# Nanobody variants against a bacterial four-helix bundle protein

The nanobody covered a helical face of its target, a bacterial four-helix bundle protein. On that face, a patch of nonpolar side chains lay among several acidic ones. All structures and outcomes described here were computed, and none was measured at the bench.

Target sequence: MAKFRFQDLLIWQRAVIVGNKLIDISEKLEEIKKFRFAEQLRGAALSVSNNIAEGSGSNSNPDFRRFLNFAHRSIFENANILLVLNLRTLVSDRDLADLLEELDVLARMISNFSKSLK

Starting nanobody (VHH) sequence: EVQLVESGGGVVQPGGSLRLSCAASGFLFKLYNMYWYRQAAGIERELIASIGFNGSTKYVDSVKGRFTISRDNSENTMYLQMNSLRAEDTGLYYCASRSLISFLLGADDELYWGQGTLVTVSS

Folding the sequences together gives this model.
Amino acid sequence: MAKFRFQDLLIWQRAVIVGNKLIDISEKLEEIKKFRFAEQLRGAALSVSNNIAEGSGSNSNPDFRRFLNFAHRSIFENANILLVLNLRTLVSDRDLADLLEELDVLARMISNFSKSLK
Amino acid sequence: EVQLVESGGGVVQPGGSLRLSCAASGFLFKLYNMYWYRQAAGIERELIASIGFNGSTKYVDSVKGRFTISRDNSENTMYLQMNSLRAEDTGLYYCASRSLISFLLGADDELYWGQGTLVTVSS
């Protein structure tokens, strides 16, 4: 079965994995009627992989790097939402630390990948 | 910026006890891995205990069962309880830290260090 080239990118694969973990949290938030938080988190979670996938369709490396910067910025949006949720005790200290560590690794990988584009 | 200030060092007899503290200034202390190092005269600084963000601990064999590392995230403080002290435990004790999310913080992956606190075990 053929697949999109962006599916071969490790940064895309990891963005989807952490994105799904963030979406799991958004579903827990919906269960306790925190609908606006849930929608904000889900959007931020999808934005990371969306920007990577969109950028891979670029016809130039500078344009691809621009989308990788948007993915990087979306990681900061996710980190902010998690910090806010943790301050309100809607995300545990354990989940905060685990997810922020995964986002940190992903941000480093995106930065390194962006620098490698010629 | 993380600042680390050690305290609790002093002179103690063999078999005695001391409790070291490391006060950290930083908003996200709970996202830091924390370490105790010690340095005896003429020897390289050695890691003796660590405590992760998740509370997991590790010790070198020479201190296992005698030293206990702990942390209080609400007070941004790490501790080292030292029991059954021996002459070879004499040295300068350093607190060190590393952020779990150093890349996102724009920080180097290097340890941040305190100034050290002196522990002397003598008769």
């Amino acid at each position: 079965m053929a697949k999109f080239r962006f599916q071969d990118l490790l940064i895309w694969q990891r963005a989807v994995i952490v994105g799904n973990k963030l979406i799991d949290i958004s579903e827990k938030l919906e269960e306790i009627k925190k609908f606006r938080f849930a929608e904000q988190l889900r959007g931020a979670a999808l934005s990371v992989s969306n920007n990577i996938a969109e950028g891979s369709g670029s016809n130039s490396n500078p344009d691809f790097r621009r989308f990788l910067n948007f993915a990087h910025r979306s990681i900061f949006e996710n980190a902010n939402i998690l910090l806010v949720l943790n301050l309100r005790t809607l995300v545990s200290d354990r989940d905060l630390a685990d997810l922020l560590e995964e986002l940190d690794v992903l941000a480093r990988m995106i930065s390194n990948f962006s620098k490698s584009l010629k | 910026e993380v600042q680390l200030v050690e305290s609790g060092g002093g002179v103690v007899q063999p078999g005695g006890s001391l409790r070291l503290s490391c006060a950290a200034s930083g908003f996200l202390f709970k996202l830091y891995n924390m370490y105790w190092y010690r340095q005896a005269a003429g020897i390289e600084r050695e890691l003796i205990a660590s405590i992760g963000f998740n509370g997991s601990t590790k010790y070198v064999d020479s201190v296992k069962g005698r030293f206990t590392i702990s942390r209080d995230n609400s007070e941004n403080t790490m501790y080292l309880q030292m029991n059954s002290l021996r002459a070879e435990d004499t040295g300068l004790y350093y607190c060190a830290s590393r952020s779990l999310i150093s890349f996102l913080l724009g920080a180097d992956d290097e340890l941040y260090w305190g100034q050290g606190t002196l522990v002397t075990v003598s008769s």

Numbering is sequential along each chain and follows no antibody scheme. In the starting model, the binder's CDR3 supplied much of the interface. Its L100 rested on target E101, its I101 on target L100 and D104, and its F103 on target A107, R108 and S111. Binder L104 sat among target I75, F76, L103, D104 and A107, and both F103 and L104 made backbone hydrogen bonds to target D104. From CDR1, K30 formed a hydrogen bond with target N86 and a salt bridge with target D93, while L31 lay against target A97 and L100. F53 of CDR2 also met target A97. Each trial mutated the incumbent, meaning the best design so far, and was compared with it.

Trial 1. Predicted binding to the target after R98K, I101L and S102I was, tentatively, unchanged. Binder position 98 made no lasting contact as either residue. The new leucine kept target L100 and D104 and added E101, and I102 made a backbone hydrogen bond to target D104, which the serine had only grazed. Elsewhere, binder F53 gained target E101 and binder L104 lost target A107. These shifts may have balanced out, and the starting design stayed the incumbent.

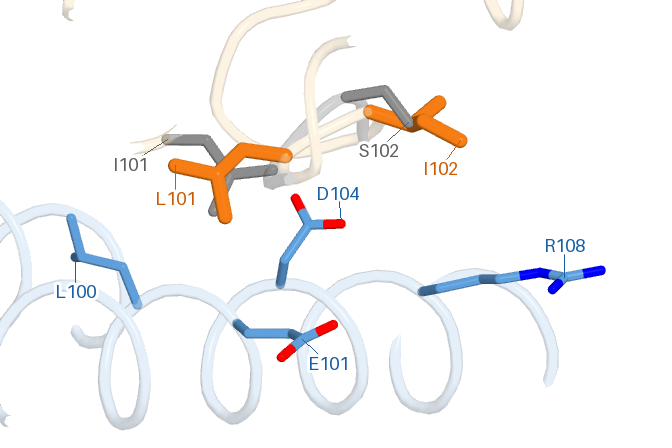
Binder I101L and S102I beside target L100, E101, D104 and R108, with old side chains in gray, new ones in orange and target residues in blue. Here and below, any dashes link polar atoms that lie close in one sampled model; the text goes by what most predictions agree on, which may be fewer bonds.

Trial 2. When L100R went into the binder, predicted affinity fell sharply. The leucine had leaned on target E101, where an arginine might seem a natural partner, but the variant could not be placed reliably on the target. Perhaps the long, charged side chain was hard to accommodate at this point in CDR3.

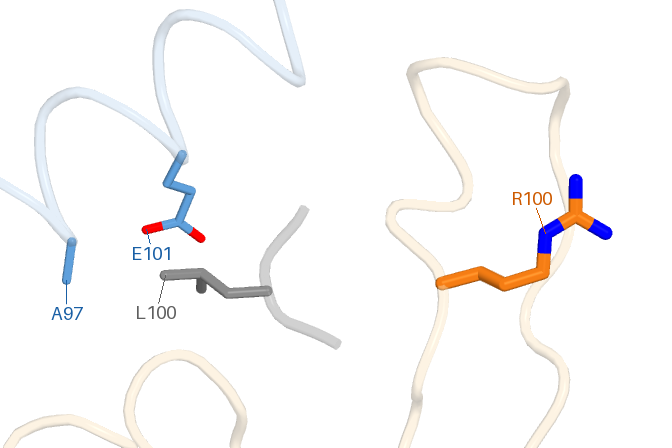
Binder L100R, overlaid on the incumbent's pose, near target A97 and E101.

Trial 3. With L28D, I101P and L104E, the design ranked far below the incumbent in predicted binding. No dependable complex emerged. Binder L28 had only brushed target L83, whereas I101 and L104 had both covered nonpolar surface. A glutamate at 104 would put a negative charge among hydrophobic residues and next to target D104. That was a plausible cause, though the three mutations were not separated.

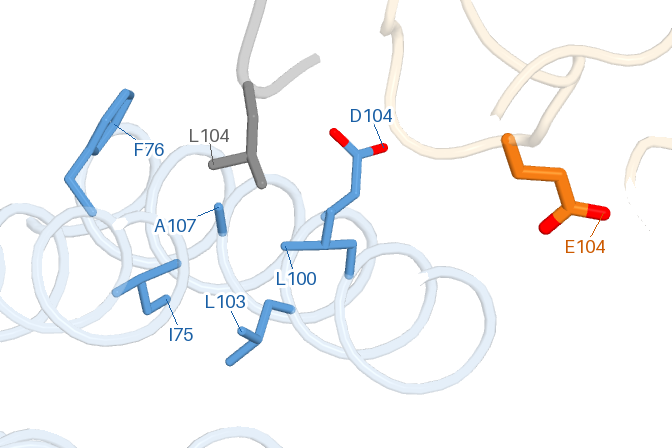
Binder L104E, overlaid on the incumbent's pose, among target I75, F76, L100, L103, D104 and A107.

Trial 4. On this prediction, I101M would make binding much weaker. The isoleucine had fitted against target L100 and D104, and with methionine the binder's position became uncertain. Both residues are hydrophobic, so the loss suggested that a compact, branched shape served better here than a long, flexible one.

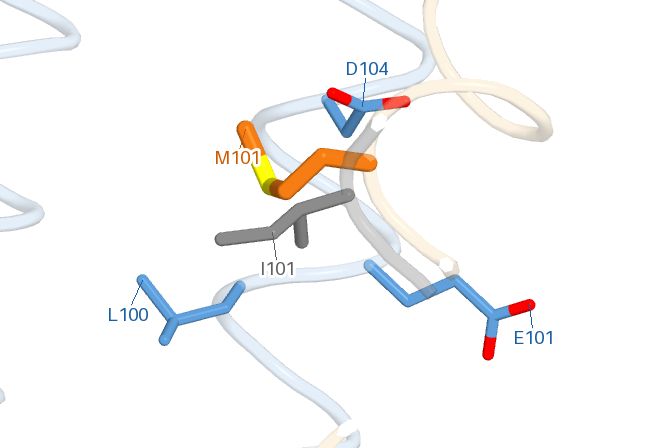
Binder I101M, overlaid on the incumbent's pose, beside target L100, E101 and D104.

Trial 5. Binding after I101L alone was predicted to be greatly reduced. The isoleucine's contacts with target L100 and D104 gave way to no convincing arrangement, although leucine differs only in where it branches. The same mutation had been tolerated alongside R98K and S102I in trial 1, so its cost apparently depended on the rest of the loop.

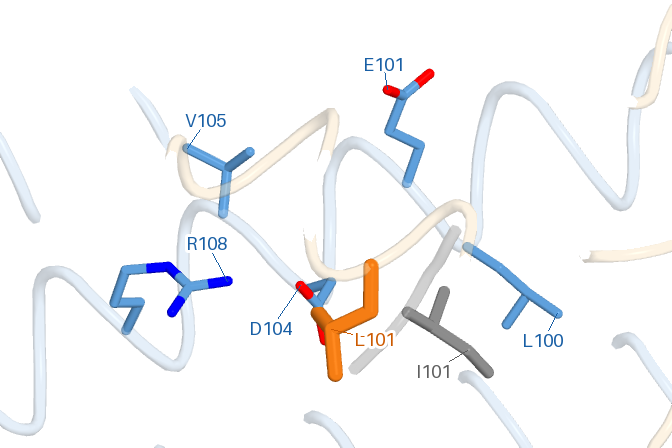
Binder I101L, overlaid on the incumbent's pose, with target L100, E101, D104, V105 and R108.

Trial 6. Putting L31H into the binder lowered its computed affinity steeply. This CDR1 leucine had covered target A97 and L100, and the histidine variant found no well-defined seat. A flat, polar imidazole was probably a poor match for those aliphatic side chains, which offer it no hydrogen bonds.

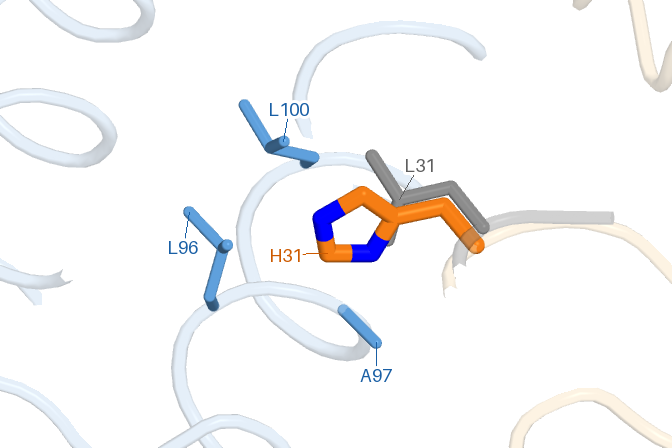
Binder L31H, overlaid on the incumbent's pose, facing target L96, A97 and L100.

Trial 7. With L31I, I101R and L104M, the nanobody was expected to bind far less well than the incumbent. All three original residues had touched the target's nonpolar patch, and the model gave no trustworthy contacts for their replacements. Arginine next to target L100 was the most drastic chemical change, but the altered shapes at binder positions 31 and 104 could also have mattered. The starting design still stood.

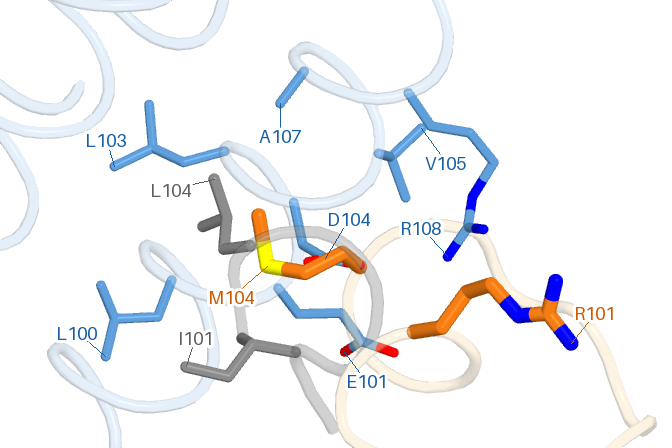
Binder L104M and I101R, overlaid on the incumbent's pose, with target L100, E101, L103, D104, V105, A107 and R108.

Trial 8. On this prediction, S102P would make binding stronger, and the variant became the incumbent. Proline skimmed target D104 and R108 just as serine had, so the contacts did not explain the gain. Because proline restricts the backbone, it may have steadied CDR3 between the binder's contact residues I101 and F103.

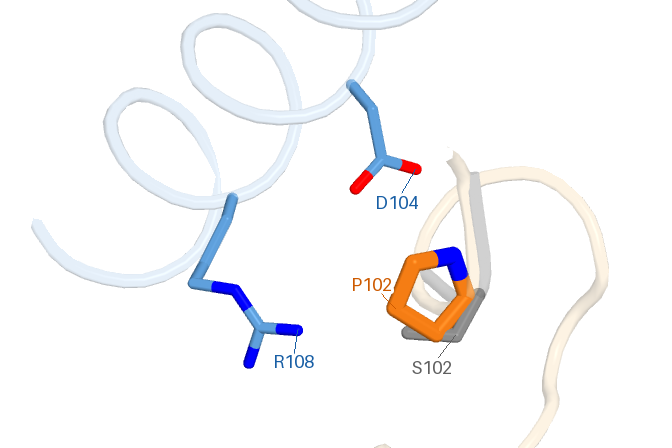
Binder S102P next to target D104 and R108.

Trial 9. Modelled binding after L100G was improved, and the mutation was carried forward with S102P. In the incumbent, binder L100 had made only glancing contact with target A97, E101 and D104, and glycine retained just a light touch on E101. Binder L31 lost target A97, but F53 gained target E101, N54 formed a hydrogen bond to target D98, and framework N73 formed one to target D93. Removing a little-used side chain, or freeing the backbone, may have let the nanobody settle differently on the helices.

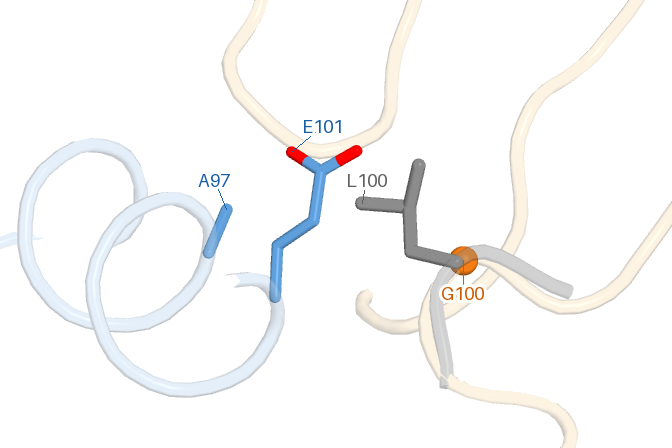
Binder L100G near target A97 and E101.

Trial 10. When L104T was introduced, predicted affinity dropped a long way. The leucine had nestled against target F76, L103 and D104, with a backbone hydrogen bond to D104, and the variant had no reliable binding mode. Threonine, shorter and partly polar, probably could not fill the same hydrophobic space.

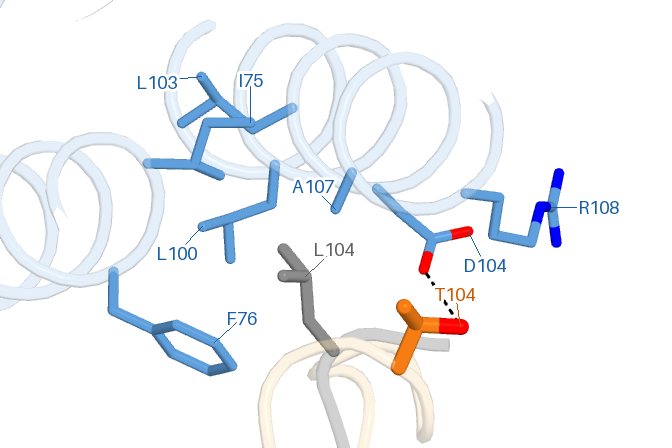
Binder L104T among target I75, F76, L100, L103, D104, A107 and R108.

Trial 11. With L28I, R98K and I101L, the design ranked below the incumbent as a predicted binder. Binder positions 28 and 98 had no persistent target contact before or after. L101 kept target L100 and D104 and added E101, so the contacts gave no clear reason for the decline. A poorer fit for leucine would agree with trial 5, although indirect effects of the other two mutations remained possible.

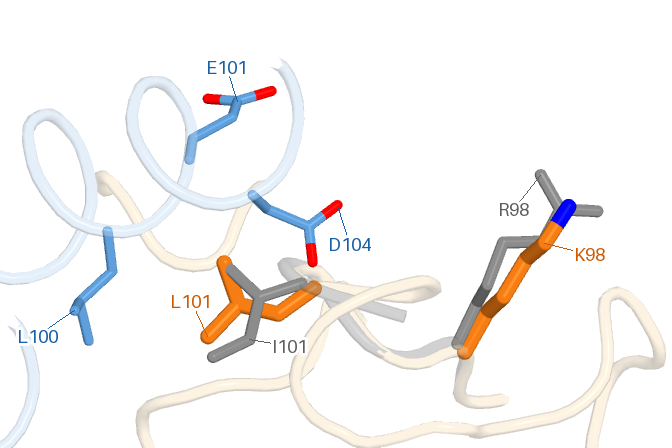
Binder I101L and R98K with target L100, E101 and D104.

Trial 12. On this prediction, G52R would leave binding about the same. The CDR2 glycine had not engaged the target, while arginine reached target E101 and formed a salt bridge. The cost of desolvating the charges and ordering a long side chain may have offset their attraction. The incumbent was retained.

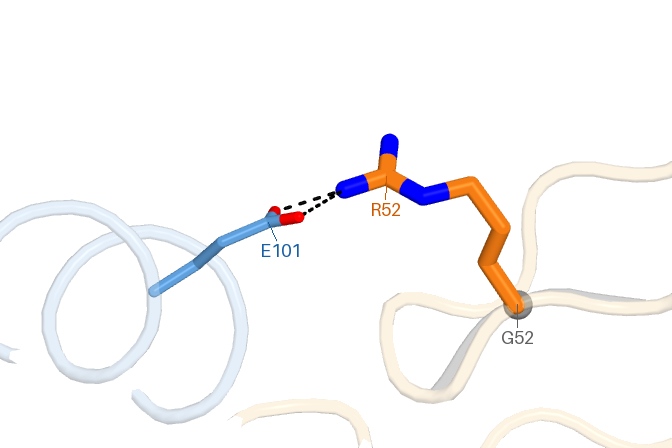
Binder G52R and target E101.

Trial 13. Computed binding after G52R, F53L and F103Y was improved, and all three mutations passed into the incumbent. R52 again paired with target E101, and L53 kept the phenylalanine's contacts with target A97 and E101. Y103 preserved the ring's packing against target H72, A107, R108 and S111 and the backbone hydrogen bond to target D104. It also added a hydrogen bond to H72, as a tyrosine hydroxyl can. Binder L31 picked up packing on target L100, and binder I101 on target E101. Since G52R alone had been neutral, the gain presumably needed at least one of the other mutations, but their shares were not resolved.

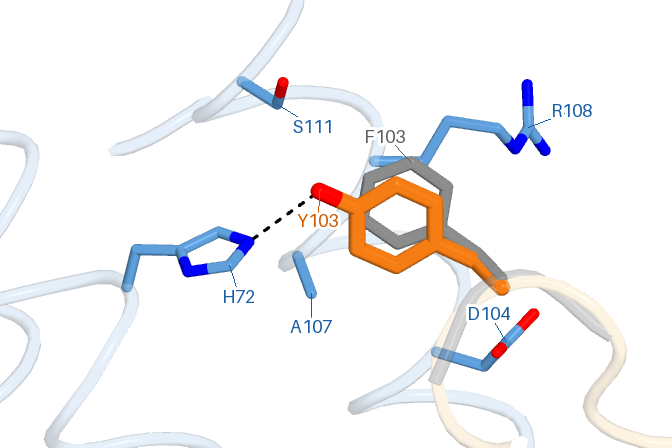
Binder F103Y beside target H72, D104, A107, R108 and S111.

Trial 14. When L31Y, P102N and L104Y went into the binder, expected affinity fell heavily. Binder L31 had rested on target L100, and L104 on target F76, L103 and D104, while P102 had scarcely reached target D104. The variant could not be positioned with any certainty. The tyrosines may have been too bulky, and losing the proline may have loosened the loop, but no single mutation could be blamed.

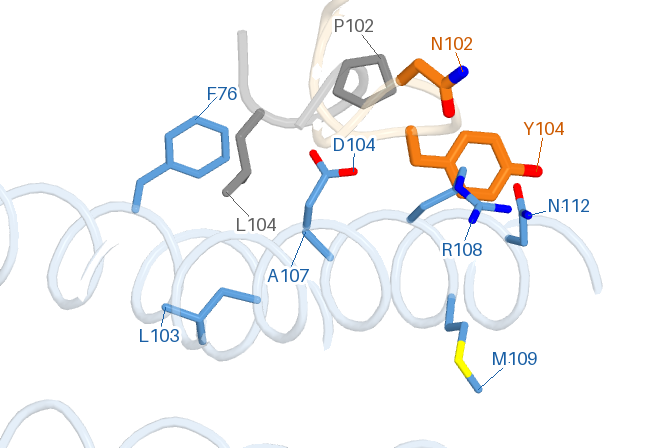
Binder L104Y and P102N, overlaid on the incumbent's pose, with target F76, L103, D104, A107, R108, M109 and N112.

Trial 15. With L53K, the nanobody ranked far beneath the incumbent in modelled binding. Leucine had lain across target A97 and E101, and lysine yielded no credible complex despite the acidic residues nearby. Phenylalanine and leucine had both been accommodated, which suggested that this position served mainly to cover nonpolar surface.

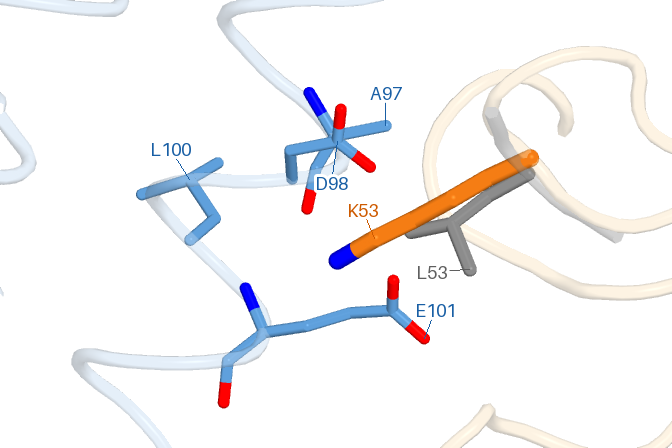
Binder L53K, overlaid on the incumbent's pose, near target A97, D98, L100 and E101.

Trial 16. On this prediction, K30S would weaken binding greatly. The lysine's hydrogen bond to target N86 and salt bridge with target D93 both disappeared, and serine made no stable contact in their place. Binder L31 also lost target L100, and binder N73 lost its hydrogen bond to target D93. The lysine's reach and charge therefore seemed to hold this side of the interface in place.

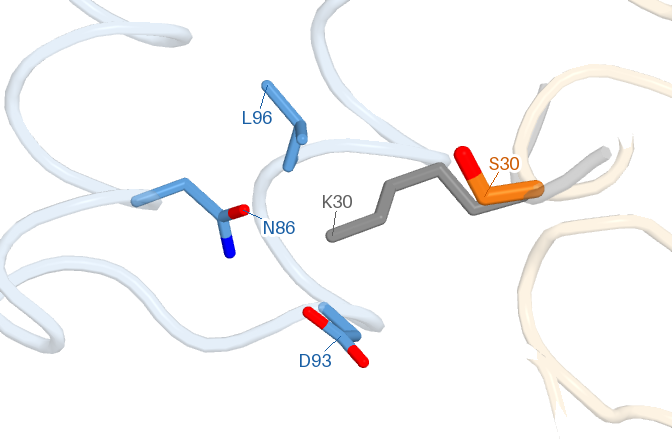
Binder K30S with target N86, D93 and L96.

Trial 17. Predicted binding after N54M was much reduced. Methionine lay against target A97 and D98 but gave up the asparagine's hydrogen bond to D98, and binder N73 lost its bond to target D93. Added packing apparently could not replace a hydrogen-bond donor facing a carboxylate.

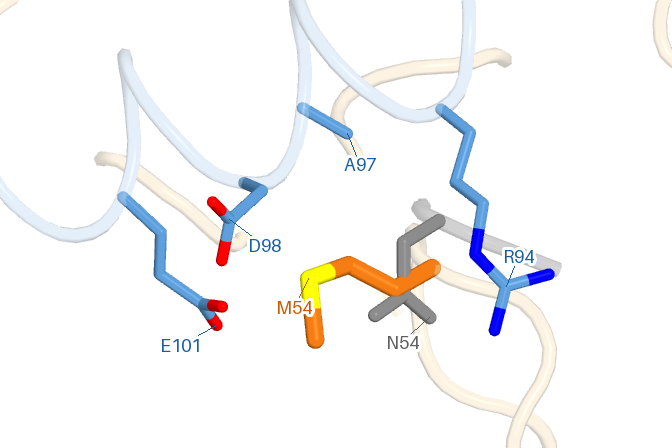
Binder N54M beside target R94, A97, D98 and E101.

The best design overall came from trial 13. It carried G52R, F53L, L100G, S102P and F103Y, and its predicted binding ranked far above that of the start, with a confidently modelled interface.

Final sequence: EVQLVESGGGVVQPGGSLRLSCAASGFLFKLYNMYWYRQAAGIERELIASIRLNGSTKYVDSVKGRFTISRDNSENTMYLQMNSLRAEDTGLYYCASRSGIPYLLGADDELYWGQGTLVTVSS

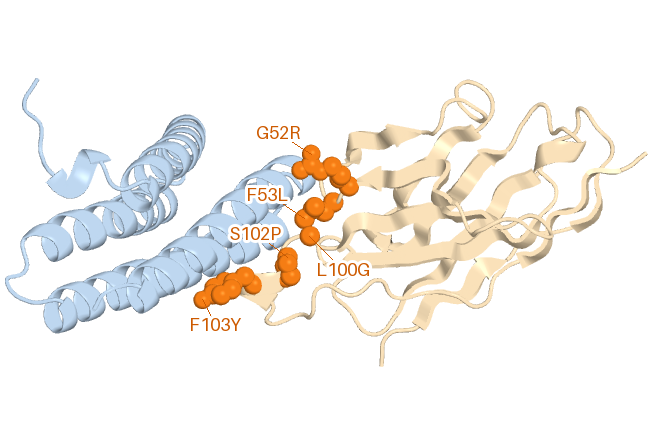
The whole final complex, with the target in pale blue, the binder in pale orange and the side chains that differ from the start as orange spheres.

Against this target, the predictions favored a closely fitted hydrophobic center with polar partners for the surrounding acids. The center consisted of binder L31 and I101 against target L100, binder L104 against target F76 and L103, and a nonpolar residue at binder position 53 over target A97. An aromatic ring at binder position 103 lay along target A107, R108 and S111, and CDR3 made backbone hydrogen bonds to target D104. Around the center, the models favored a long, positive K30 for target N86 and D93 and a hydrogen-bonding N54 for target D98, with framework N73 also reaching target D93. Within CDR3 they preferred glycine at 100 and proline at 102, although neither made much contact. Binder R52, L53 and Y103 were supported as improvements only as a group.

The predictions argued against shortening binder K30, making position 54 nonpolar, putting arginine at 100, or placing polar or charged residues at 31, 53 or 104. Even conservative replacements of binder I101 were risky, and a nearby acid on the target was not enough to make a new positive charge worthwhile.